The surface this binder covers belongs to a PepSY domain-containing protein. It takes in a helix bearing acidic and nonpolar side chains, parts of the neighbouring strands, and a largely nonpolar loop that leads toward an acidic tail.

Target sequence: MSKLLLSTAAVLMLAAPAFAEDMKCNVPDQTTWMSQEDLTTMYVEQGYEVKNIKIDEGCYEIYGIDANGERVEIYVDPVTGIPVDAMSEESSDS

The binder is a nanobody of 119 residues, with three variable loops, CDR1 to CDR3, set on a framework.

Starting sequence: QVQLVESGGGLVQAGGSLRLSCAASGYSISTSPMGWYRQAPGKERELVAGINWRGDGTYYADSVKGRFTISRDNAKNTVYLQMNSLKPEDTAVYYCAAFRGGSSRPEYWGQGTQVTVSS

The predicted pose of the binder on its target:
């Protein structure tokens, strides 16, 4: 062994946590949200039976029965009423 | 029976603008959230803009915020996408879509209109 003893401290530089938010929706300006009445009207007009609407994880969560008679629990964007699963995540260039 | 028909696509230089229209027939959009999707070659279709049934709540993907504006005219049964400050990466087929109920998959799709942005 040469006379060199190197202890390279692997500096665990802070992995800045990604801006991890626990919420499915992050639209803090609630003045832009649909009212629960408007959301209900929209779904009833499409043949749904709306049982309850709650705010959960920053989204509206709709509990109800769809037009086929199936129970549904749907998270929707509170501004547009579009299901959260339909919204694209940030795409990365490859 | 139901049709969504897009128009307004074409070739444009980077920095330019286009306005897309989506006319619906056989279906009233007045109770639906509406969206514009795009699909670039070799990529999955992505939602770039959405609008609630009244037109006062909108969604934009981060890649288009501040450049694209979605709007609707329920009396004409039509949805619009104003695209400003276009970039080559905006090149795609743009599709109009109607959401029905709680389905994350749109119930109705248009055939698409090509937008090509040259550098």
């Amino acid at each position: 062994m040469s006379k060199l003893l190197l202890s390279t401290a692997a500096v665990l530089m802070l992995a800045a946590p990604a801006f991890a938010e626990d919420m499915k929706c992050n639209v803090p300006d609630q003045t832009t949200w649909m009212s629960q009445e408007d959301l209900t009207t929209m779904y009833v007009e499409q043949g749904y039976e709306v049982k309850n609407i709650k705010i959960d994880e920053g989204c509206y969560e709709i509990y109800g029965i769809d037009a086929n008679g199936e129970r549904v629990e749907i998270y929707v964007d509170p501004v547009t009423g579009i299901p959260v699963d339909a919204m694209s995540e940030e795409s990365s260039d490859s | 029976q139901v049709q969504l028909v897009e128009s307004g696509g074409g070739l444009v230089q980077a920095g330019g603008s286009l306005r897309l229209s989506c006319a619906a027939s056989g279906y009233s959009i007045s109770t639906s959230p509406m969206g514009w999707y795009r699909q670039a070659p070799g990529k999955e279709r992505e939602l770039v803009a959405g609008i609630n049934w009244r037109g006062d709540g909108t969604y934009y993907a981060d890649s288009v915020k501040g450049r694209f504006t979605i709007s609707r005219d329920n009396a004409k049964n039509t949805v619009y996408l104003q695209m400003n400050s276009l970039k080559p990466e905006d090149t795609a087929v743009y599709y109009c879509a109607a959401f029905r109920g709680g389905s994350s998959r749109p119930e109705y799709w248009g055939q698409g209109t090509q937008v090509t942005v040259s550098s």

Positions are numbered sequentially along each chain, not by an antibody scheme. Every structure and every effect on binding here is computed, not measured. Each step mutates the best design so far, the incumbent, and is compared with it.

The first step is T to I at position 31, in CDR1, and the predicted change is neutral. Threonine rests against target E45 and hydrogen-bonds through its backbone to target Q46, whereas isoleucine only grazes these residues and M42. Those contacts therefore seem to contribute little. The incumbent keeps T31.

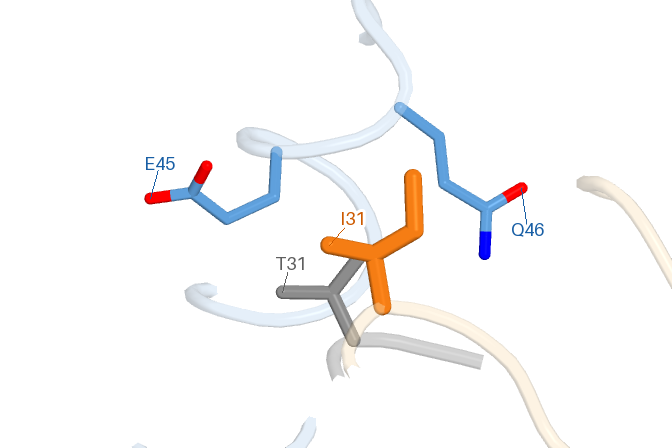
T to I at position 31 beside target E45 and Q46, with the old side chain gray, the new one orange and target residues blue. These views use one predicted model apiece and draw its polar contacts as dashes; the text follows the consensus of the predictions, so the two can differ.

G to K at position 57, in CDR2, places the design below the incumbent in predicted binding. Glycine lies at the fringe of target V79 and T80, and the lysine variant has no reliable modelled pose. A long side chain may not fit here, so glycine stays.

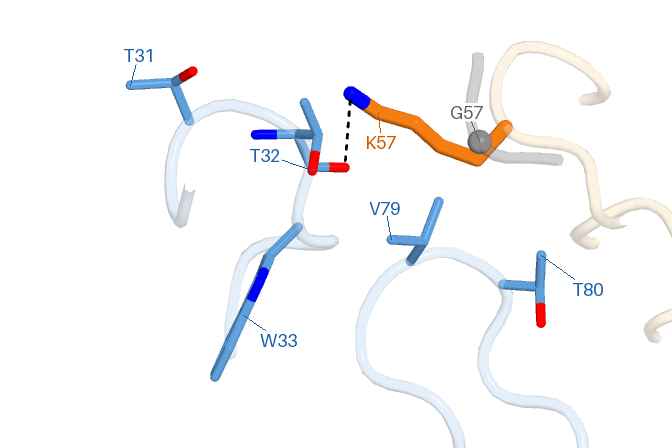
G to K at position 57, with target T31, T32, W33, V79 and T80.

For I to M at position 51, also in CDR2, the expectation is unchanged binding. Both side chains make only glancing contact with target T80 and I82, so trading one nonpolar residue for another of similar size plausibly matters little. I51 remains.

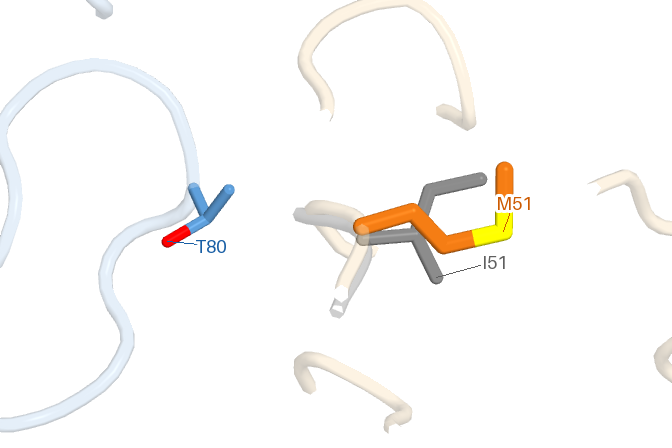
I to M at position 51, near target T80.

G to L at position 57 is predicted to be detrimental to binding. In place of glycine's light touch on target V79 and T80, there is again no dependable pose. A charged and a nonpolar replacement both lose ground, which suggests that glycine's small size or backbone freedom is what counts. G57 is kept.

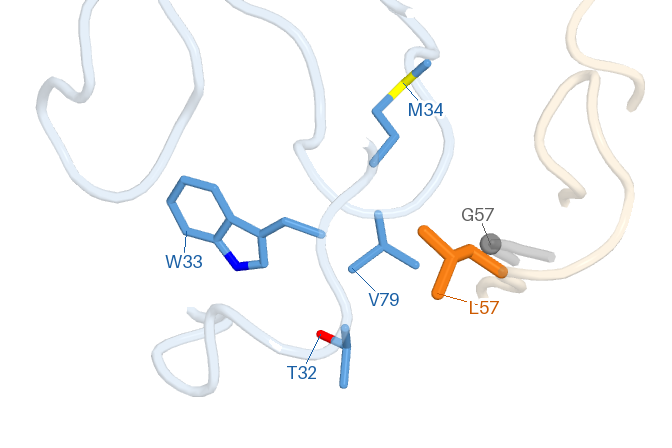
G to L at position 57, with target T32, W33, M34 and V79.

The next step pairs G to N at position 50, in CDR2, with F to I at position 99, in CDR3, and amounts to a predicted setback. In the incumbent, G50 skims target T80 and I82 while F99 lies against target I82 and A86. The variant cannot be placed with confidence, and the blame cannot be divided between its mutations. Both are dropped.

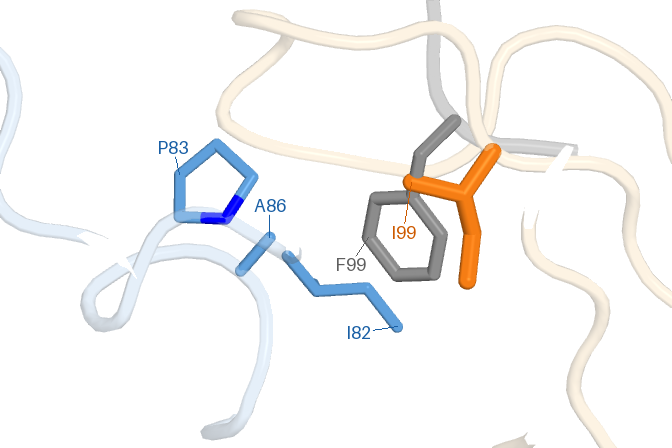
F to I at position 99, with target I82, P83 and A86.

N to S at position 52, in CDR2, puts predicted binding far above the incumbent's. Asparagine hydrogen-bonds to the backbone of target V79 and leans on target T80; serine keeps only the T80 contact. Next door, however, binder W53 gains a hydrogen bond to target D38, and binder R54 now packs against that same aspartate. The smaller residue may let the loop settle onto the helix, more than repaying the lost bond. S52 is carried forward.

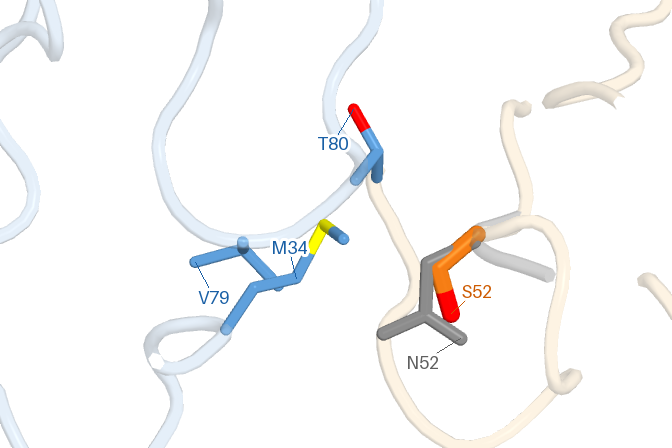
N to S at position 52, with target M34, V79 and T80.

S to A at position 32, in CDR1, is expected to leave binding about the same. Serine brushes target M42 and Q46, and alanine only Q46. Elsewhere, the backbone of binder G102 loses its hydrogen bond to target Y48, apparently at little cost. The incumbent retains S32.

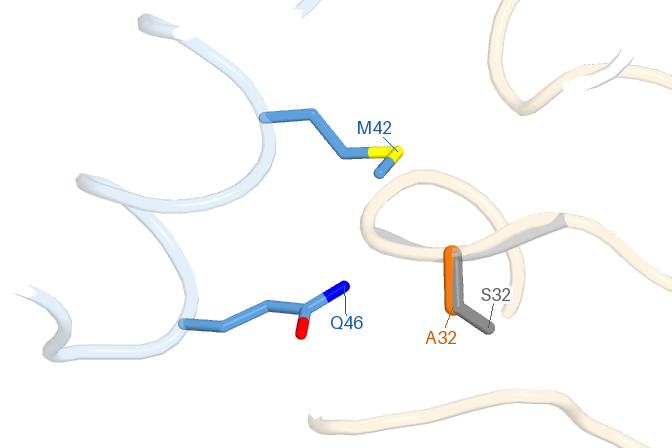
S to A at position 32, near target M42 and Q46.

R to N at position 54 together with Y to M at position 59, both in CDR2, is predicted to be highly detrimental. Arginine packs against target D38 and forms a salt bridge with it; the shorter, uncharged asparagine finds no lasting contact, and binder W53 also loses its hydrogen bond to D38. Methionine preserves the tyrosine's contact with target M87 and adds T80. The losses around D38 are the likelier cause, though neither mutation is tested alone. Neither is kept.

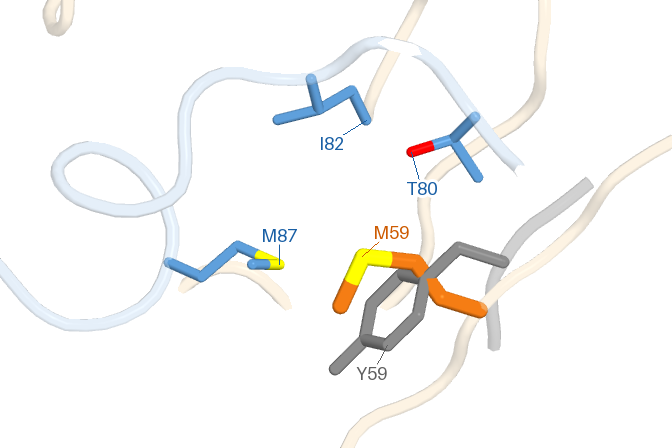
Y to M at position 59, with target T80, I82 and M87.

For S to Y at position 52, the computed result is a large setback. Serine sits against target T80, while the tyrosine variant yields no trustworthy pose. Serine, asparagine and tyrosine fare progressively worse as they grow, which points to a cramped site. S52 stays.

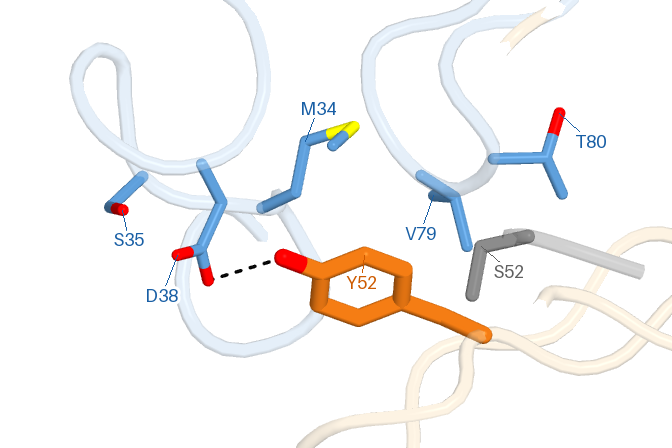
S to Y at position 52, with target M34, S35, D38, V79 and T80.

W to S at position 53, in CDR2, falls below the incumbent in modelled binding. Tryptophan spreads across target D38, T41, M42 and E45 and hydrogen-bonds to D38, whereas serine scarcely reaches target M34. Binder R54 also stops packing against D38. A hydrogen bond gained between the backbone of binder G101 and target Y43 seems too little to replace the broad ring, and W53 is retained.

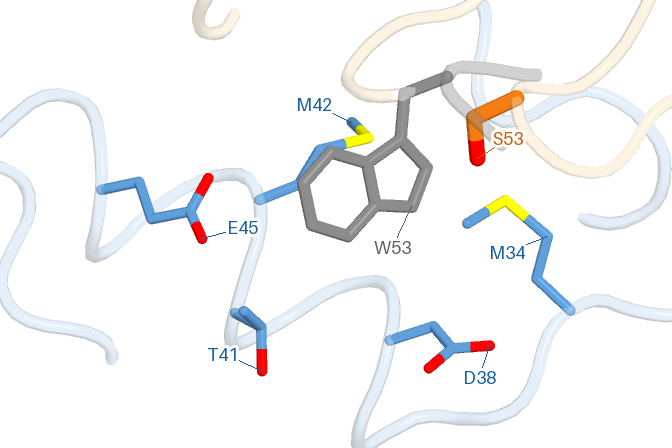
W to S at position 53, with target M34, D38, T41, M42 and E45.

P to A at position 33, in CDR1, combined with F to L at position 99 is expected to weaken binding greatly. Both new residues still meet target I82, but position 33 loses target M42, and position 99 loses target P83 and A86. Thinner coverage of this nonpolar patch is a reasonable explanation, although each mutation's share is unknown. The incumbent stands.

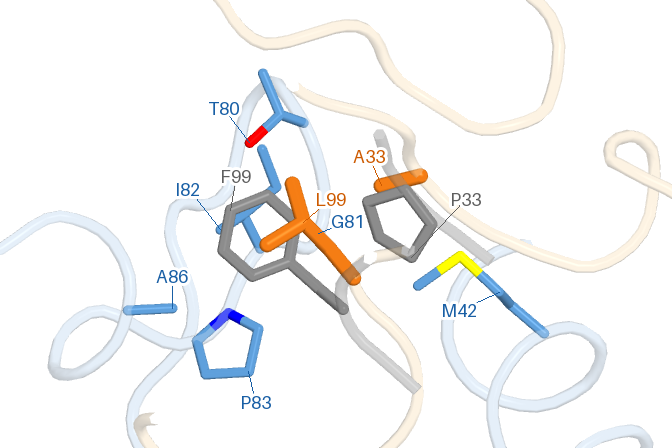
P to A at position 33 and F to L at position 99, with target M42, T80, G81, I82, P83 and A86.

S to R at position 103 with S to P at position 104, both in CDR3, is predicted to benefit binding. Serine 103 just reaches target P83, and arginine adds only a faint contact with target I74. Proline rests on target D85, as the serine before it does. These contacts do not explain the gain. Proline might stiffen the loop, and arginine might suit an acidic target, but the credit belongs to the pair. Both enter the incumbent.

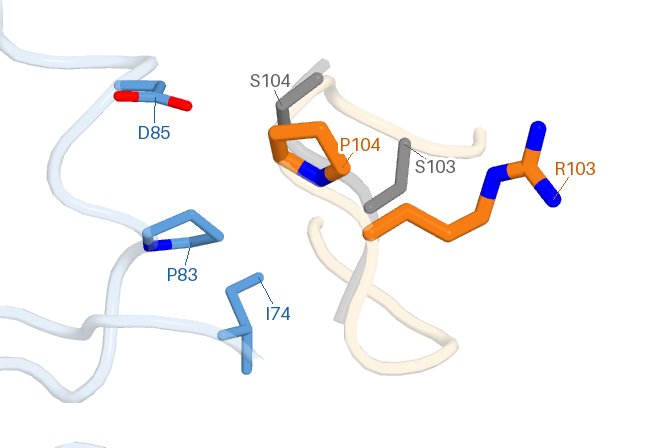
S to R at position 103 and S to P at position 104, with target I74, P83 and D85.

I to Y at position 51 comes out as a large predicted setback. Isoleucine has only marginal contact with target T80 and I82, and the tyrosine variant's placement is uncertain. Since methionine is tolerated here, the bulky, rigid ring may disturb the binder's own packing beneath CDR2. I51 is kept.

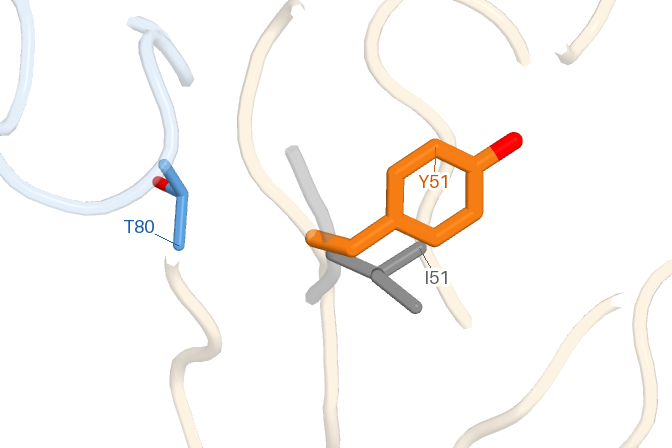
I to Y at position 51, laid onto the earlier design's pose near target T80.

G to T at position 50 lands far below the incumbent in computed binding. Glycine lightly touches target T80 and I82, and with threonine no convincing pose emerges. There may be little room for a side chain, a reading that also fits the earlier pair containing asparagine here. G50 remains.

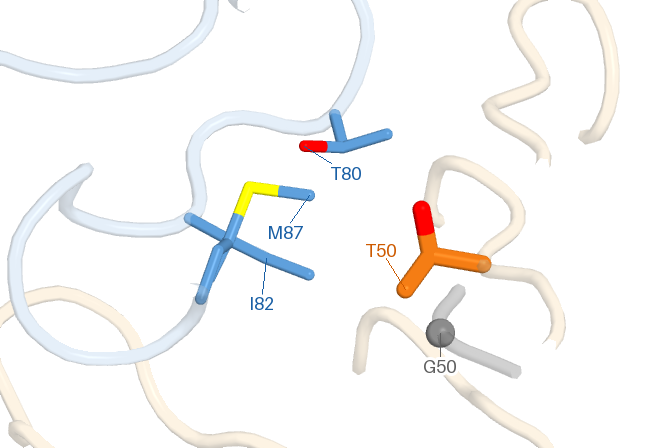
G to T at position 50, with target T80, I82 and M87.

For G to L at position 102, in CDR3, the expectation is stronger binding. Glycine merely skirts target Y43, Y48 and I74, while leucine nestles against target Y43, Y48, G64, I65 and V72. It probably buries a largely nonpolar surface that glycine leaves uncovered. Unlike positions 50 and 57, this glycine appears to have useful space beside it. L102 joins the incumbent.

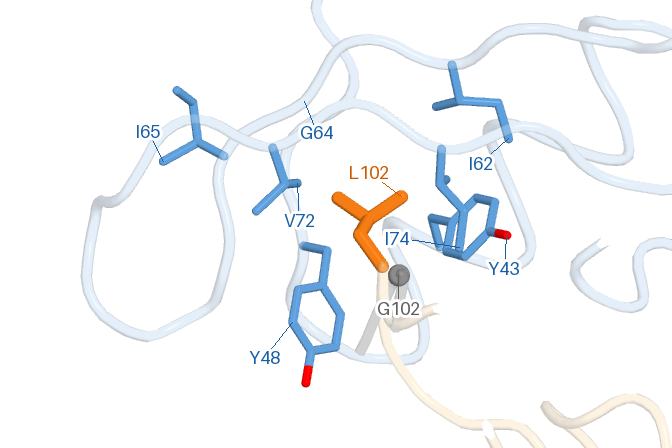
G to L at position 102, with target Y43, Y48, I62, G64, I65, V72 and I74.

W to T at position 53 is predicted to harm binding. The ring's hydrogen bond to target D38 and its packing along the helix give way to slight contact with target M42 and T80. Binder P33 gains packing against target I82, but binder L47 loses it, and binder R54 again stops packing against D38. As with serine, a small polar residue seems unable to cover this surface. W53 stays.

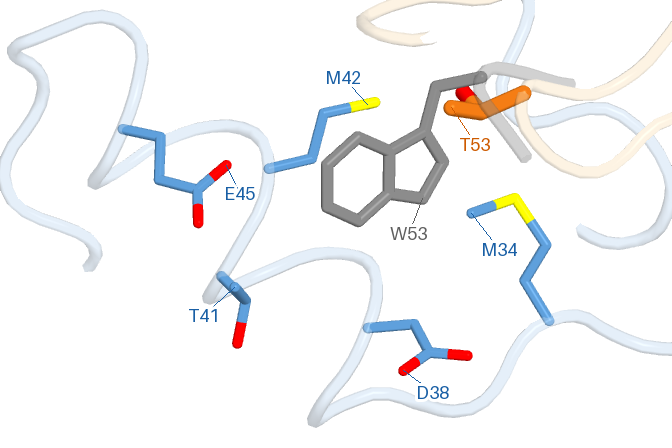
W to T at position 53, with target M34, D38, T41, M42 and E45.

P to R at position 104 is, by prediction, a neutral change. In the incumbent, proline lies against target D85 and shares a backbone-to-backbone hydrogen bond with target A86. Arginine gives up that bond, but packs against target I74 and D85, forms a salt bridge with D85 and hydrogen-bonds to the backbone of target E73. The cost of ordering and desolvating a flexible, charged side chain may cancel these gains. P104 is retained.

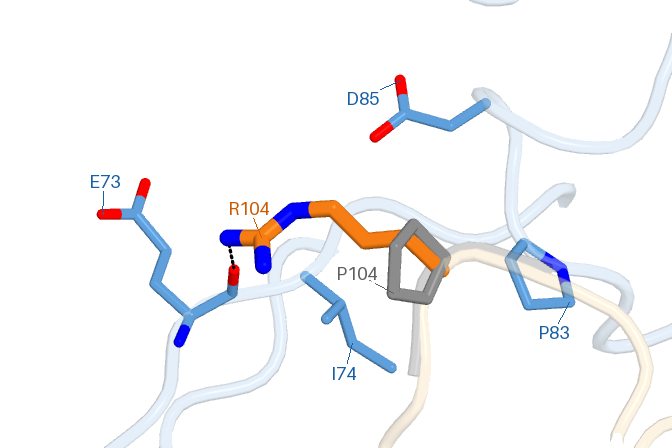
P to R at position 104, with target E73, I74, P83 and D85.

The best design overall carries N to S at position 52, G to L at position 102, S to R at position 103 and S to P at position 104. Its predicted binding is far better than that of the starting design, and its interface is modelled with confidence.

Final sequence: QVQLVESGGGLVQAGGSLRLSCAASGYSISTSPMGWYRQAPGKERELVAGISWRGDGTYYADSVKGRFTISRDNAKNTVYLQMNSLKPEDTAVYYCAAFRGLRPRPEYWGQGTQVTVSS

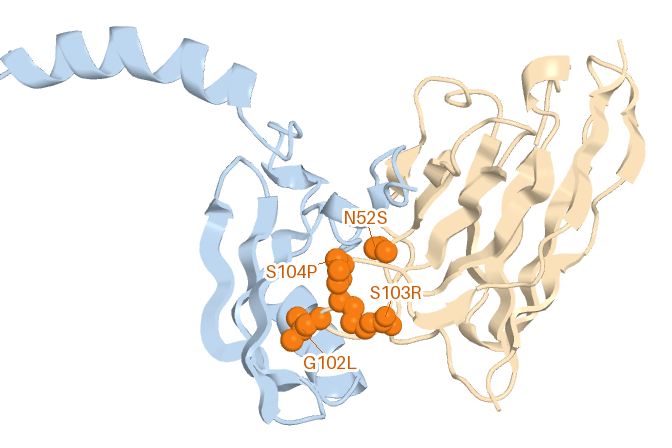
The whole final complex, with the target pale blue, the binder pale orange and the side chains that differ from the start as orange spheres.

Against the target's helix, the predictions favor a large aromatic residue that can donate a hydrogen bond, binder W53, with a small serine at position 52 and probably a positive R54 to pair with target D38. Over target M42, I82, P83 and A86 they favor the nonpolar rings of binder P33 and F99, although the evidence comes from paired mutations. The patch around target Y43, Y48 and V72 suits a hydrophobic side chain such as leucine at binder position 102, and R103 and P104 are favored together, with arginine about as good at 104. Binder L47 and Y59 cover target M87, and binder R100 and G101 hydrogen-bond to target Q46, but no step isolates their worth.

The predictions argue against shrinking W53, replacing the glycines at positions 50 and 57, or putting a bulky ring at 51 or 52. They favor keeping residues small where CDR2 approaches the target loop around T80, and adding nonpolar bulk where CDR3 has room for it.